# A Nanobody Against the Phosphatase KdsC: A Case Study in Molecular Recognition

The target was 3-deoxy-D-manno-octulosonate 8-phosphate phosphatase KdsC, from Synergistota.

Target sequence: MIKLFAMDVDGTLTDGGVYMDGRGGEWKRFDIQDGMGIARLKASGVVIAFVSGRPSPATDQRAKDLGVDRVYNGAGDKLSVLRELAFGLGLSREEIAYMGDDVNDLPAMEWAGLGIAPANALPEVKAASDWVTNSCGGHGAVREAAERILELNASGAKGESSH

Starting nanobody, numbered sequentially along the chain rather than by an antibody scheme: QVQLQESGGGLVQAGGSLRLSCAASGNLFSFFNFGWYRQAPGKEREFVAGITSGGGTDYADSVKGRFTISRDNAKNTVYLQMNSLKPEDTAVYYCAVVRGTPGLWNVNVKYWGQGTQVTVSS

Backbone model:
Amino acid sequence: MIKLFAMDVDGTLTDGGVYMDGRGGEWKRFDIQDGMGIARLKASGVVIAFVSGRPSPATDQRAKDLGVDRVYNGAGDKLSVLRELAFGLGLSREEIAYMGDDVNDLPAMEWAGLGIAPANALPEVKAASDWVTNSCGGHGAVREAAERILELNASGAKGESSH
Amino acid sequence: QVQLQESGGGLVQAGGSLRLSCAASGNLFSFFNFGWYRQAPGKEREFVAGITSGGGTDYADSVKGRFTISRDNAKNTVYLQMNSLKPEDTAVYYCAVVRGTPGLWNVNVKYWGQGTQVTVSS
């Protein structure tokens, strides 16, 4: 079963665009459907983490709105973050999914038991992933991944109960 | 750690058929792409056939039309049906979990099986 779903923000939860006003203001667009996917995973007992190399108050606000407590906003080494989180939760690699779209996601994606890339990911990132979503980042890719993880976990839980 | 266990190898006469199976441990099977590879004595391991999580298939030219890869997600098992076997098909056959997109079957293998011997006598 997948017990942790960690994800990049820019290019995964978003389309990779940022709006800037030249005065320190910065905005991001998040997809409402992704939020519902995250809420459903949380309700099923999956831990959610955001791992971003770009510090952003928008990311902090999105995490707060979704009740995501594990936010690593400005992470330079995403694999180290993911490994420390897994250790603290007592999880093996096979219980962890990581979703990312750019080359700085590769070490985490390759280490995780399930590496997921959105449709807009770089060709190199897709080549290193286990699964590529049909949807793009910021346009339902996280919802698509969340629904597939829910389906997987529901099947595994039924199998365990059949003992 | 996903473990892959091949079975169904053996000795067969040229023109015969064999069916290889690969059982995968764990519950992530439906996400994974799988490949069959083979290594003859003194040669490099080579791609034979691949199947994506979505069911798309690829074959090496040397086996196209004779071998069929398939998968059963309910049984966590990948199959290689080998028909019209030739002495040149003699090798250890390996199952693998492969990352990435179709056409890149030799680049990014995540897990290897232990292998099963296929021997085709003339």

Structures and binding outcomes alike were computed with a structure prediction model; no assay tested any of them.

## 1. F31T/K110R

Change: F31T/K110R, made in the starting design, which served as the first running best. Predicted effect on the binder's hold on the target: much looser. Neither replacement was kept.

F31, in CDR1, had packed on the target's L114, W131, R148 and L152. K110, in CDR3, had packed on D130, formed a salt bridge with it, and hydrogen-bonded through its side chain to the backbone of G113. The mutant could not be placed with confidence, so its new contacts are unknown. Threonine, small and polar, probably filled the largely apolar site at 31 poorly. K110R kept the positive charge, and its share of the loss could not be separated.

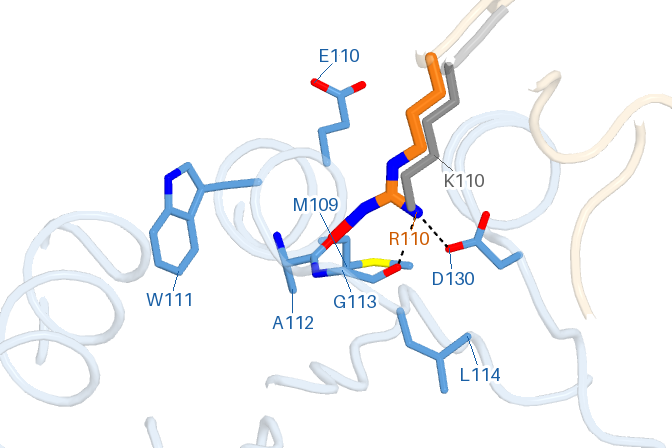
Close-up of K110R, with the old side chain in gray, the new one in orange and the target's residues, including G113 and D130, in blue. Only one of the repeated predictions is pictured each time, with dashes for its possible hydrogen bonds; a bond that most other predictions lack is treated as absent in the text.

## 2. F31M/L104D

For the F31M/L104D mutant, the interface with the target was predicted to bind better than the running best. Both replacements were carried forward.

M31 packed on the same four target residues as F31: L114, W131, R148 and L152. Methionine is apolar but more flexible than phenylalanine, which may have helped it settle among them. Nearby in CDR1, L28 gained packing on L152, and the side chain of S30 gained a hydrogen bond to R148. Position 104, in CDR3, had no steady target contact before or after. The two replacements came together, so the gain cannot be credited to either alone.

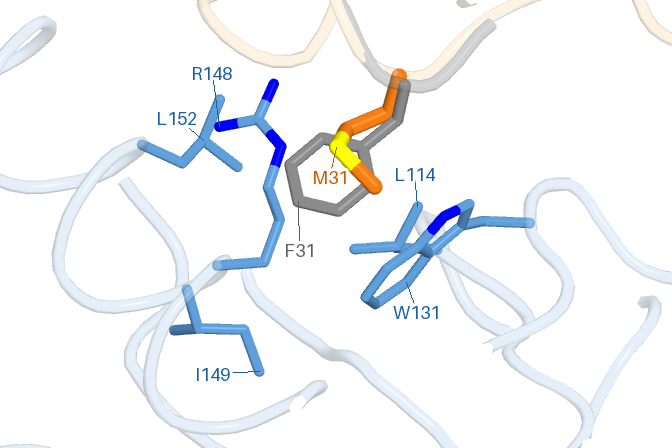
Close-up of F31M beside the target's L114, W131, R148, I149 and L152.

## 3. L28I/Y111E

Consider L28I/Y111E. It was predicted to hurt binding to the target badly, and the running best stood.

L28, in CDR1, had packed on the target's I2, G113 and L152. Y111, late in CDR3, had made only slight contact with E94. No reliable placement emerged for the mutant. Isoleucine is as apolar as leucine but branches closer to the backbone, so shape may have mattered at 28. Y111E also put a negative charge near the acidic E94, and the trial could not tell the two effects apart.

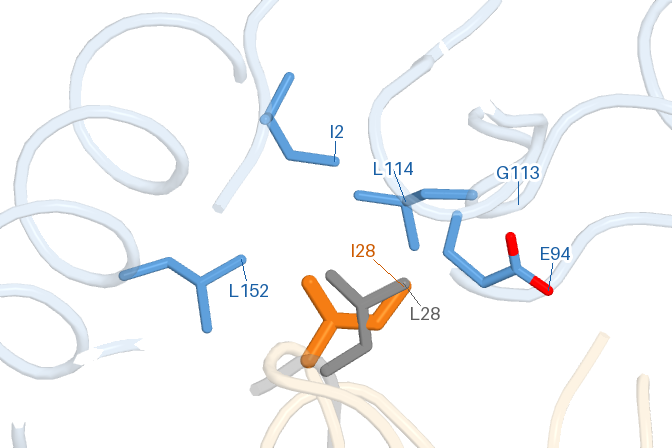
Close-up of L28I beside the target's I2, E94, G113, L114 and L152.

## 4. F32T/R99F/G100L

Change: F32T/R99F/G100L. Predicted effect on the binder's hold on the target: much looser. The running best was unchanged.

F32, in CDR1, had packed on the target's D130. In CDR3, the side chain of R99 had hydrogen-bonded to the backbone of E110 while packing on E110 and A128, and G100 had paired backbone to backbone with A127 and S129. The model gave no dependable arrangement for the mutant. One plausible cause was R99F, since phenylalanine has no polar group with which to replace arginine's hydrogen bond. With three replacements at three contact positions, the blame remained shared.

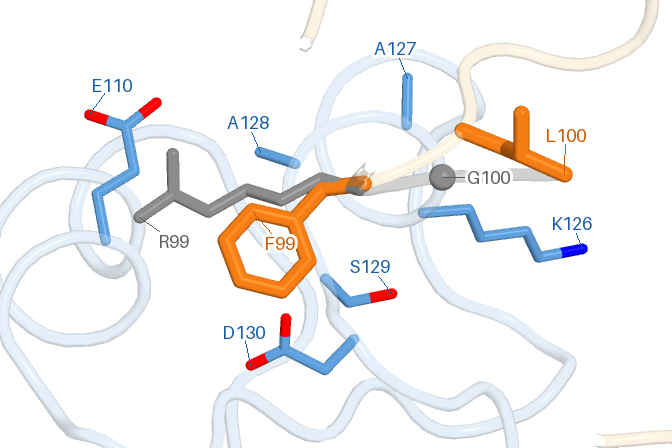
Close-up of R99F and G100L, laid onto the earlier design's pose, beside target residues including E110, A127, A128 and S129.

## 5. S30L/R99K

For the S30L/R99K mutant, the interface with the target was predicted to bind worse, and the running best was retained.

This time the new contacts could be read. S30 had used its side chain to hydrogen-bond to the target's R148; L30 bonded to R148 through its backbone instead and packed on L152. K99 hydrogen-bonded through its side chain to the backbone of A128 rather than that of E110, and no longer packed on E110. L28 also lost its packing on L152. Lysine keeps arginine's charge but has a smaller polar end group, which may explain its narrower set of contacts. The separate cost of each replacement was not resolved.

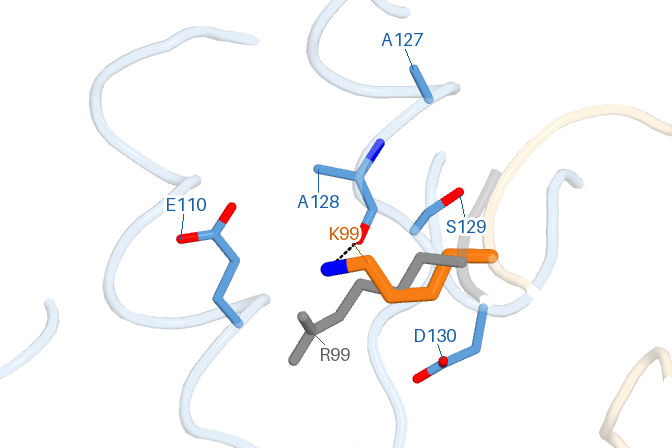
Close-up of R99K beside the target's E110, A127, A128, S129 and D130.

## 6. L28F/F32H

Next came L28F/F32H. It was predicted to hurt binding to the target severely, and neither replacement was kept.

Both residues belong to CDR1. L28 had packed on the target's I2, G113 and L152, and F32 on D130. The mutant's position on the target was too uncertain to show what replaced those contacts. Phenylalanine is bulkier than leucine and may have been too large beside I2 and G113. Histidine kept an aromatic ring at 32 but made it more polar; whether that mattered could not be separated from the change at 28.

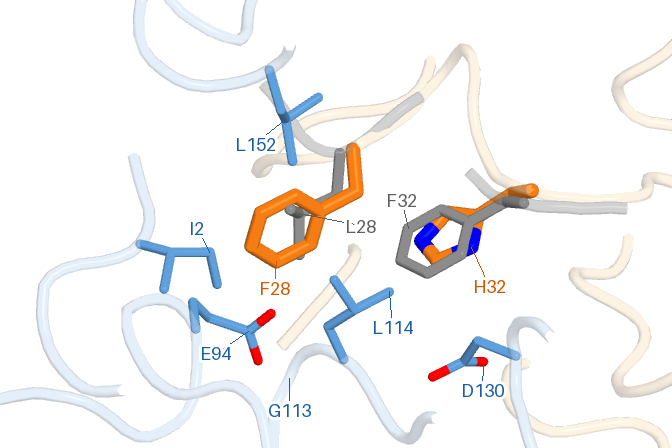
Close-up of L28F and F32H beside target residues including I2, G113, D130 and L152.

## 7. M31F/F32I

Change: M31F/F32I. Predicted effect on the binder's hold on the target: much looser. The running best kept M31 and F32.

M31F restored the starting residue at a site facing the target's L114, W131, R148 and L152. F32I replaced the ring that packed on D130 with a smaller, branched apolar side chain. No trustworthy pose was obtained. Since the starting design had also carried F31, the loss of phenylalanine's size and shape at 32 was the likelier cause, though the trial did not isolate it.

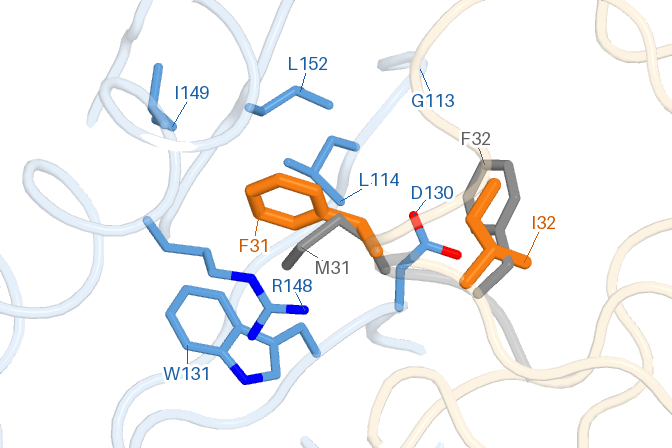
Close-up of M31F and F32I beside target residues including L114, D130, W131, R148 and L152.

## 8. M31F/F32R/P102D

For the M31F/F32R/P102D mutant, the interface with the target was predicted to bind far worse. None of the three replacements was carried forward.

M31 had packed on the target's L114, W131, R148 and L152, and F32 on D130; P102, in CDR3, had no steady contact. The model was unsure how the mutant would sit. Arginine at 32 might have been expected to attract the acidic D130, yet the prediction showed no benefit. Charge alone was apparently no substitute for phenylalanine there, although the other two replacements clouded the comparison.

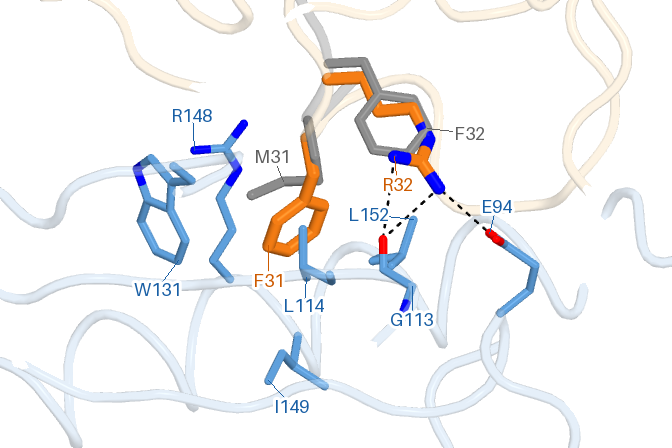
Close-up of M31F and F32R beside target residues including L114, W131, R148 and L152.

## 9. P102A/V107G

Turn now to P102A/V107G. It was predicted to help binding to the target, and both replacements joined the running best.

Both positions lie in CDR3, and neither had a steady target contact before or after the change. The contacts therefore do not explain the gain. Replacing proline with alanine and valine with glycine generally frees the backbone, so the loop may have settled more easily, but this is only an inference. Neither replacement was tested alone.

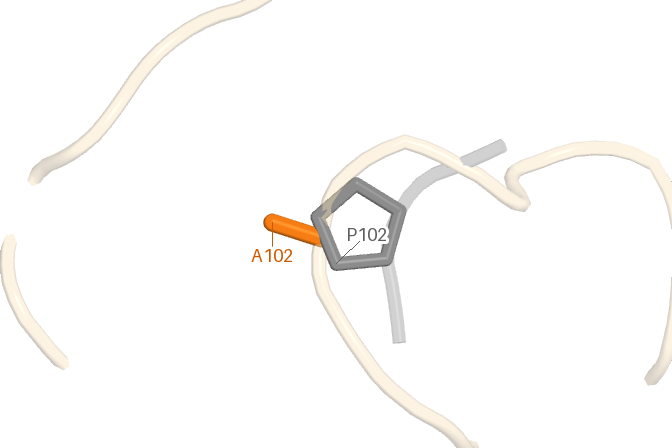
Close-up of P102A, with no target residue near enough to be drawn.

## 10. L28H/M31Y/R99E

Change: L28H/M31Y/R99E. Predicted effect on the binder's hold on the target: much looser. The running best was left as it was.

L28 had packed on the target's I2 and G113, and M31 on L114, W131, R148 and L152. R99 had hydrogen-bonded through its side chain to the backbones of E110 and A128, while packing on E110, A128 and S129. The mutant's pose was not credible enough to interpret. R99E reversed the charge beside the acidic E110, where repulsion was a likely penalty. Histidine at 28 and tyrosine at 31 also added polarity at largely apolar sites, so the loss had several possible sources.

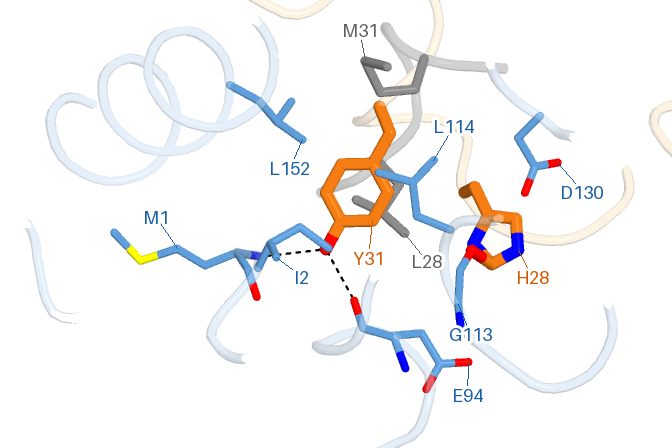
Close-up of L28H and M31Y beside target residues including I2, G113, L114 and L152.

## 11. G54D/T101L/Y111R

For the G54D/T101L/Y111R mutant, the interface with the target was predicted to bind better. All three replacements were carried forward.

In CDR3, T101 had only grazed the target's V132, whereas L101 packed on it. Leucine's larger apolar side chain plausibly suited this apolar neighbor. Y111 gave up a faint contact with E94, and R111 made no steady one. Position 54, in CDR2, stayed clear of the target throughout. Elsewhere, Q1 gained packing on R93, while the side chain of N108 lost its hydrogen bond to the backbone of A127. The gain belonged to the set, not demonstrably to T101L.

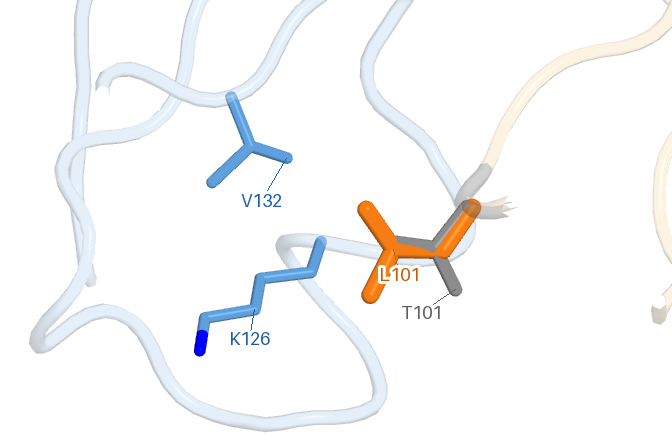
Close-up of T101L beside the target's K126 and V132.

## 12. N27M/L28H/F32Y

Now take N27M/L28H/F32Y. It was predicted to hurt binding to the target severely, and the running best remained in place.

All three positions are in CDR1. N27 had lightly touched the target's M1, L152 and E160; L28 had packed on I2 and G113, and F32 on D130. No firm placement was predicted for the mutant. Histidine's polarity probably suited the site beside I2 poorly. F32Y merely added a hydroxyl group to the ring, but its effect was hidden by the other replacements.

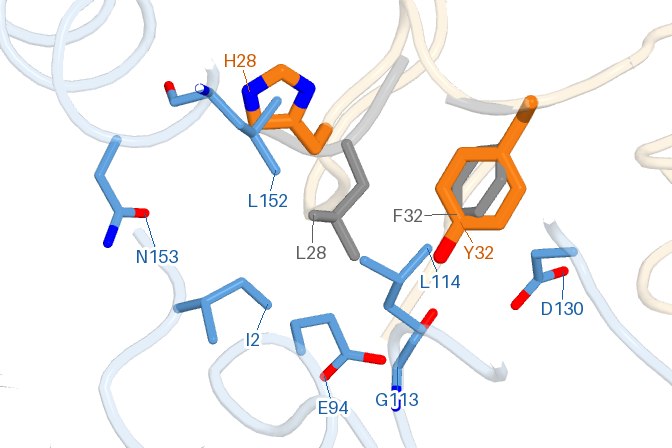
Close-up of L28H and F32Y, laid onto the earlier design's pose, beside target residues including I2, G113 and D130.

## 13. M31F/L101D/D104L

Change: M31F/L101D/D104L. Predicted effect on the binder's hold on the target: looser. The running best kept its residues at all three positions.

F31 packed on the same target residues as M31: L114, W131, R148 and L152. D101, however, only brushed K126 and V132, where L101 had packed on V132. A charged aspartate offers little to an apolar valine, a probable contributor to the loss. Position 104 had no steady contact with either residue. S30 gained a backbone hydrogen bond to R148, and R99 a salt bridge with D130, but these additions did not bring a better prediction.

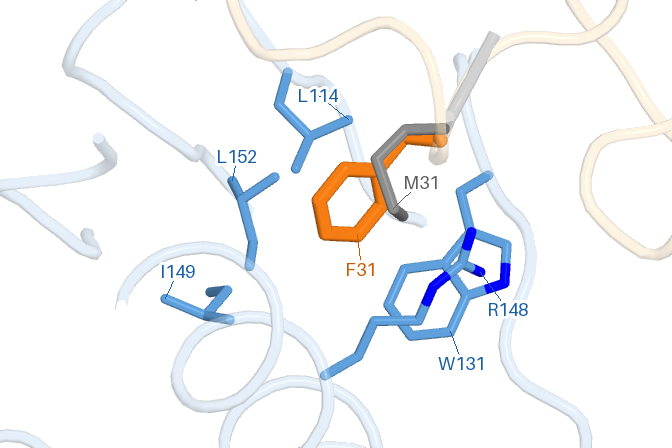
Close-up of M31F beside the target's L114, W131, R148, I149 and L152.

## 14. N27D/L28F/N108G

For the N27D/L28F/N108G mutant, the interface with the target was predicted to bind far worse. No replacement was retained.

N27 had lightly touched the target's M1, L152 and E160, and L28 had packed on I2 and G113. In CDR3, N108 had made slight contact with E110, A127 and A128. The mutant's pose was left unsettled. Phenylalanine's extra bulk at 28 may again have been hard to accommodate, but changes at two other contact positions prevented a firm assignment.

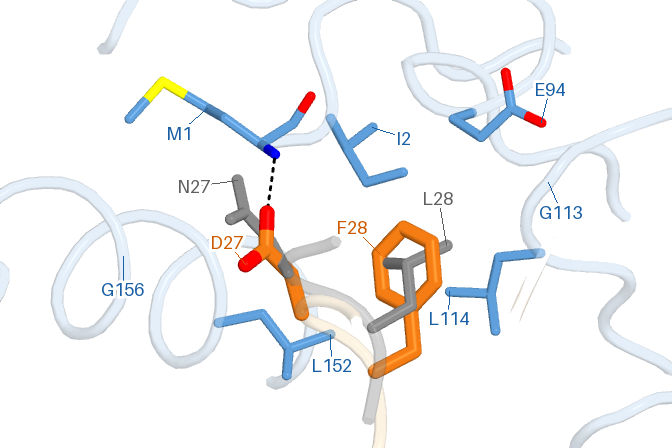
Close-up of N27D and L28F beside target residues including M1, I2, G113 and L152.

## 15. N27D/F32W

The next pair was N27D/F32W. It was predicted to hurt binding to the target severely, so the running best was not replaced.

Here the contacts looked respectable. The side chain of D27 hydrogen-bonded to the backbone of the target's M1, W32 still packed on D130, and R99 gained a salt bridge with D130. The one listed loss was Q1's packing on R93. These contacts do not account for so large a drop. Tryptophan is bulkier than phenylalanine, and its size may have carried a cost that the contacts did not reveal.

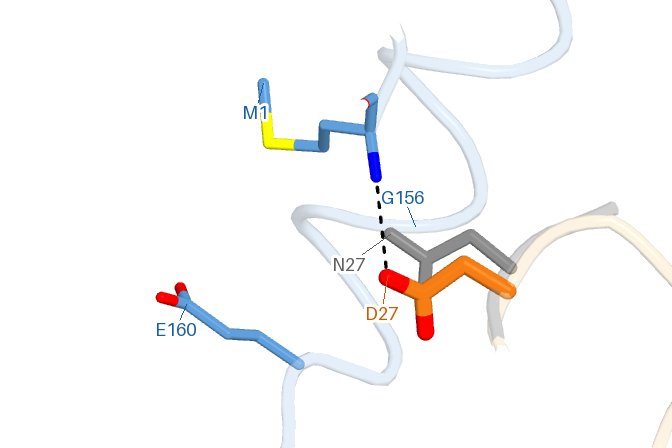
Close-up of N27D beside the target's M1, G156 and E160.

## 16. L28I/F32L

Change: L28I/F32L. Predicted effect on the binder's hold on the target: much looser. Both replacements were set aside.

I28 packed on the target's L114 and L152 instead of I2 and G113, and L32 still packed on D130. S30 gained a backbone hydrogen bond to R148, and the side chain of N108 one to the backbone of A127, but K110 lost its packing on D130. The shift at 28 was consistent with a site sensitive to side-chain shape, though the contacts as a whole did not fully explain the size of the loss.

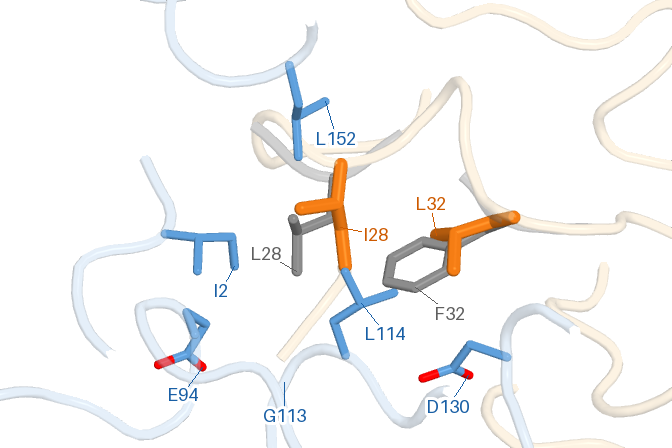
Close-up of L28I and F32L beside target residues including I2, G113, L114, D130 and L152.

## 17. S30L/G100D

For the S30L/G100D mutant, the interface with the target was predicted to bind far worse, and the running best stood.

S30 had lightly touched the target's R148 and L152, while G100 had paired backbone to backbone with S129. The model reached no settled pose. Glycine has no side chain, so aspartate may have crowded the close approach at 100. S30L contributed an unknown share.

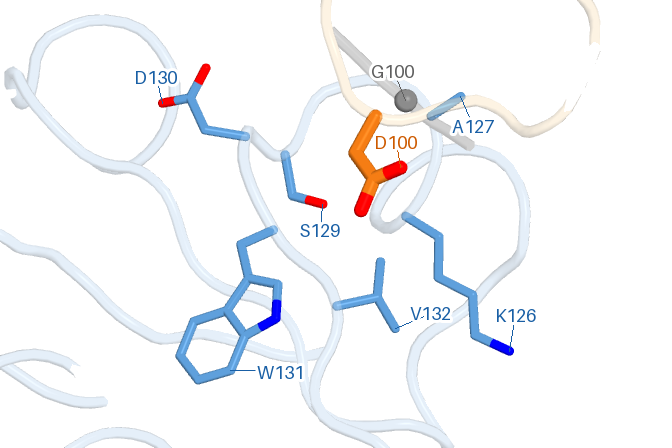
Close-up of G100D beside target residues including A127, S129 and D130.

## The overall best design

The overall best was the mutant from trial 11, which combined F31M/G54D/T101L/P102A/L104D/V107G/Y111R. It was predicted to bind far better than the starting design, with a confidently modelled interface.

Sequence of the overall best design: QVQLQESGGGLVQAGGSLRLSCAASGNLFSMFNFGWYRQAPGKEREFVAGITSDGGTDYADSVKGRFTISRDNAKNTVYLQMNSLKPEDTAVYYCAVVRGLAGDWNGNVKRWGQGTQVTVSS

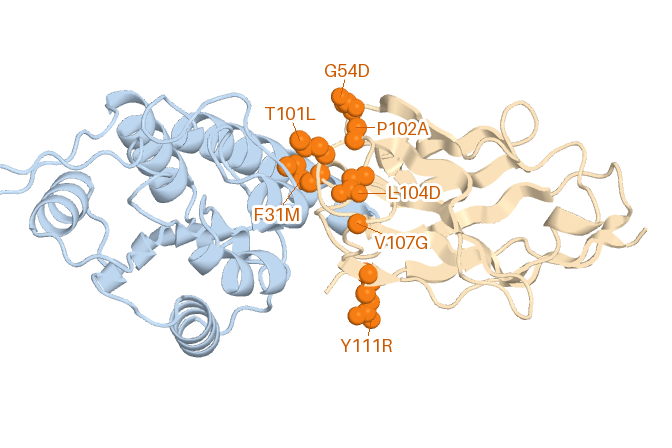
The whole complex, with the target in pale blue, the binder in pale orange and the side chains that differ from the start shown as orange spheres.

## What this target wants from a binder

The predictions favored a CDR1 with apolar side chains at three positions. Leucine at 28 packed on the target's I2 and G113; isoleucine, phenylalanine and histidine all appeared in much weaker mutants. Position 31 faced L114, W131, R148 and L152, where methionine served in the best design and phenylalanine made the same contacts. Phenylalanine at 32 lay against D130, and each of its seven replacements, whether polar, charged, aliphatic or aromatic, accompanied a large predicted loss. None of these changes was tested alone, so caution at 28 and 32 is better supported than any exact rule.

In CDR3, the predictions favored arginine at 99, with its side chain reaching the backbones of E110 and A128, and glycine at 100, pairing with S129. Lysine at 110 met both D130 and the backbone of G113; its only replacement, arginine, was tried alongside F31T. Leucine at 101 suited V132 better than aspartate appeared to, again with other changes present.

The patterns to avoid were acidic side chains near E110, added bulk at glycine 100, and casual changes to 28 or 32. Replacements away from the target, such as P102A/V107G, also accompanied a predicted gain, so positions without direct contacts deserve attention too. Finally, extra hydrogen bonds or salt bridges did not guarantee a better prediction: the whole interface had to fit.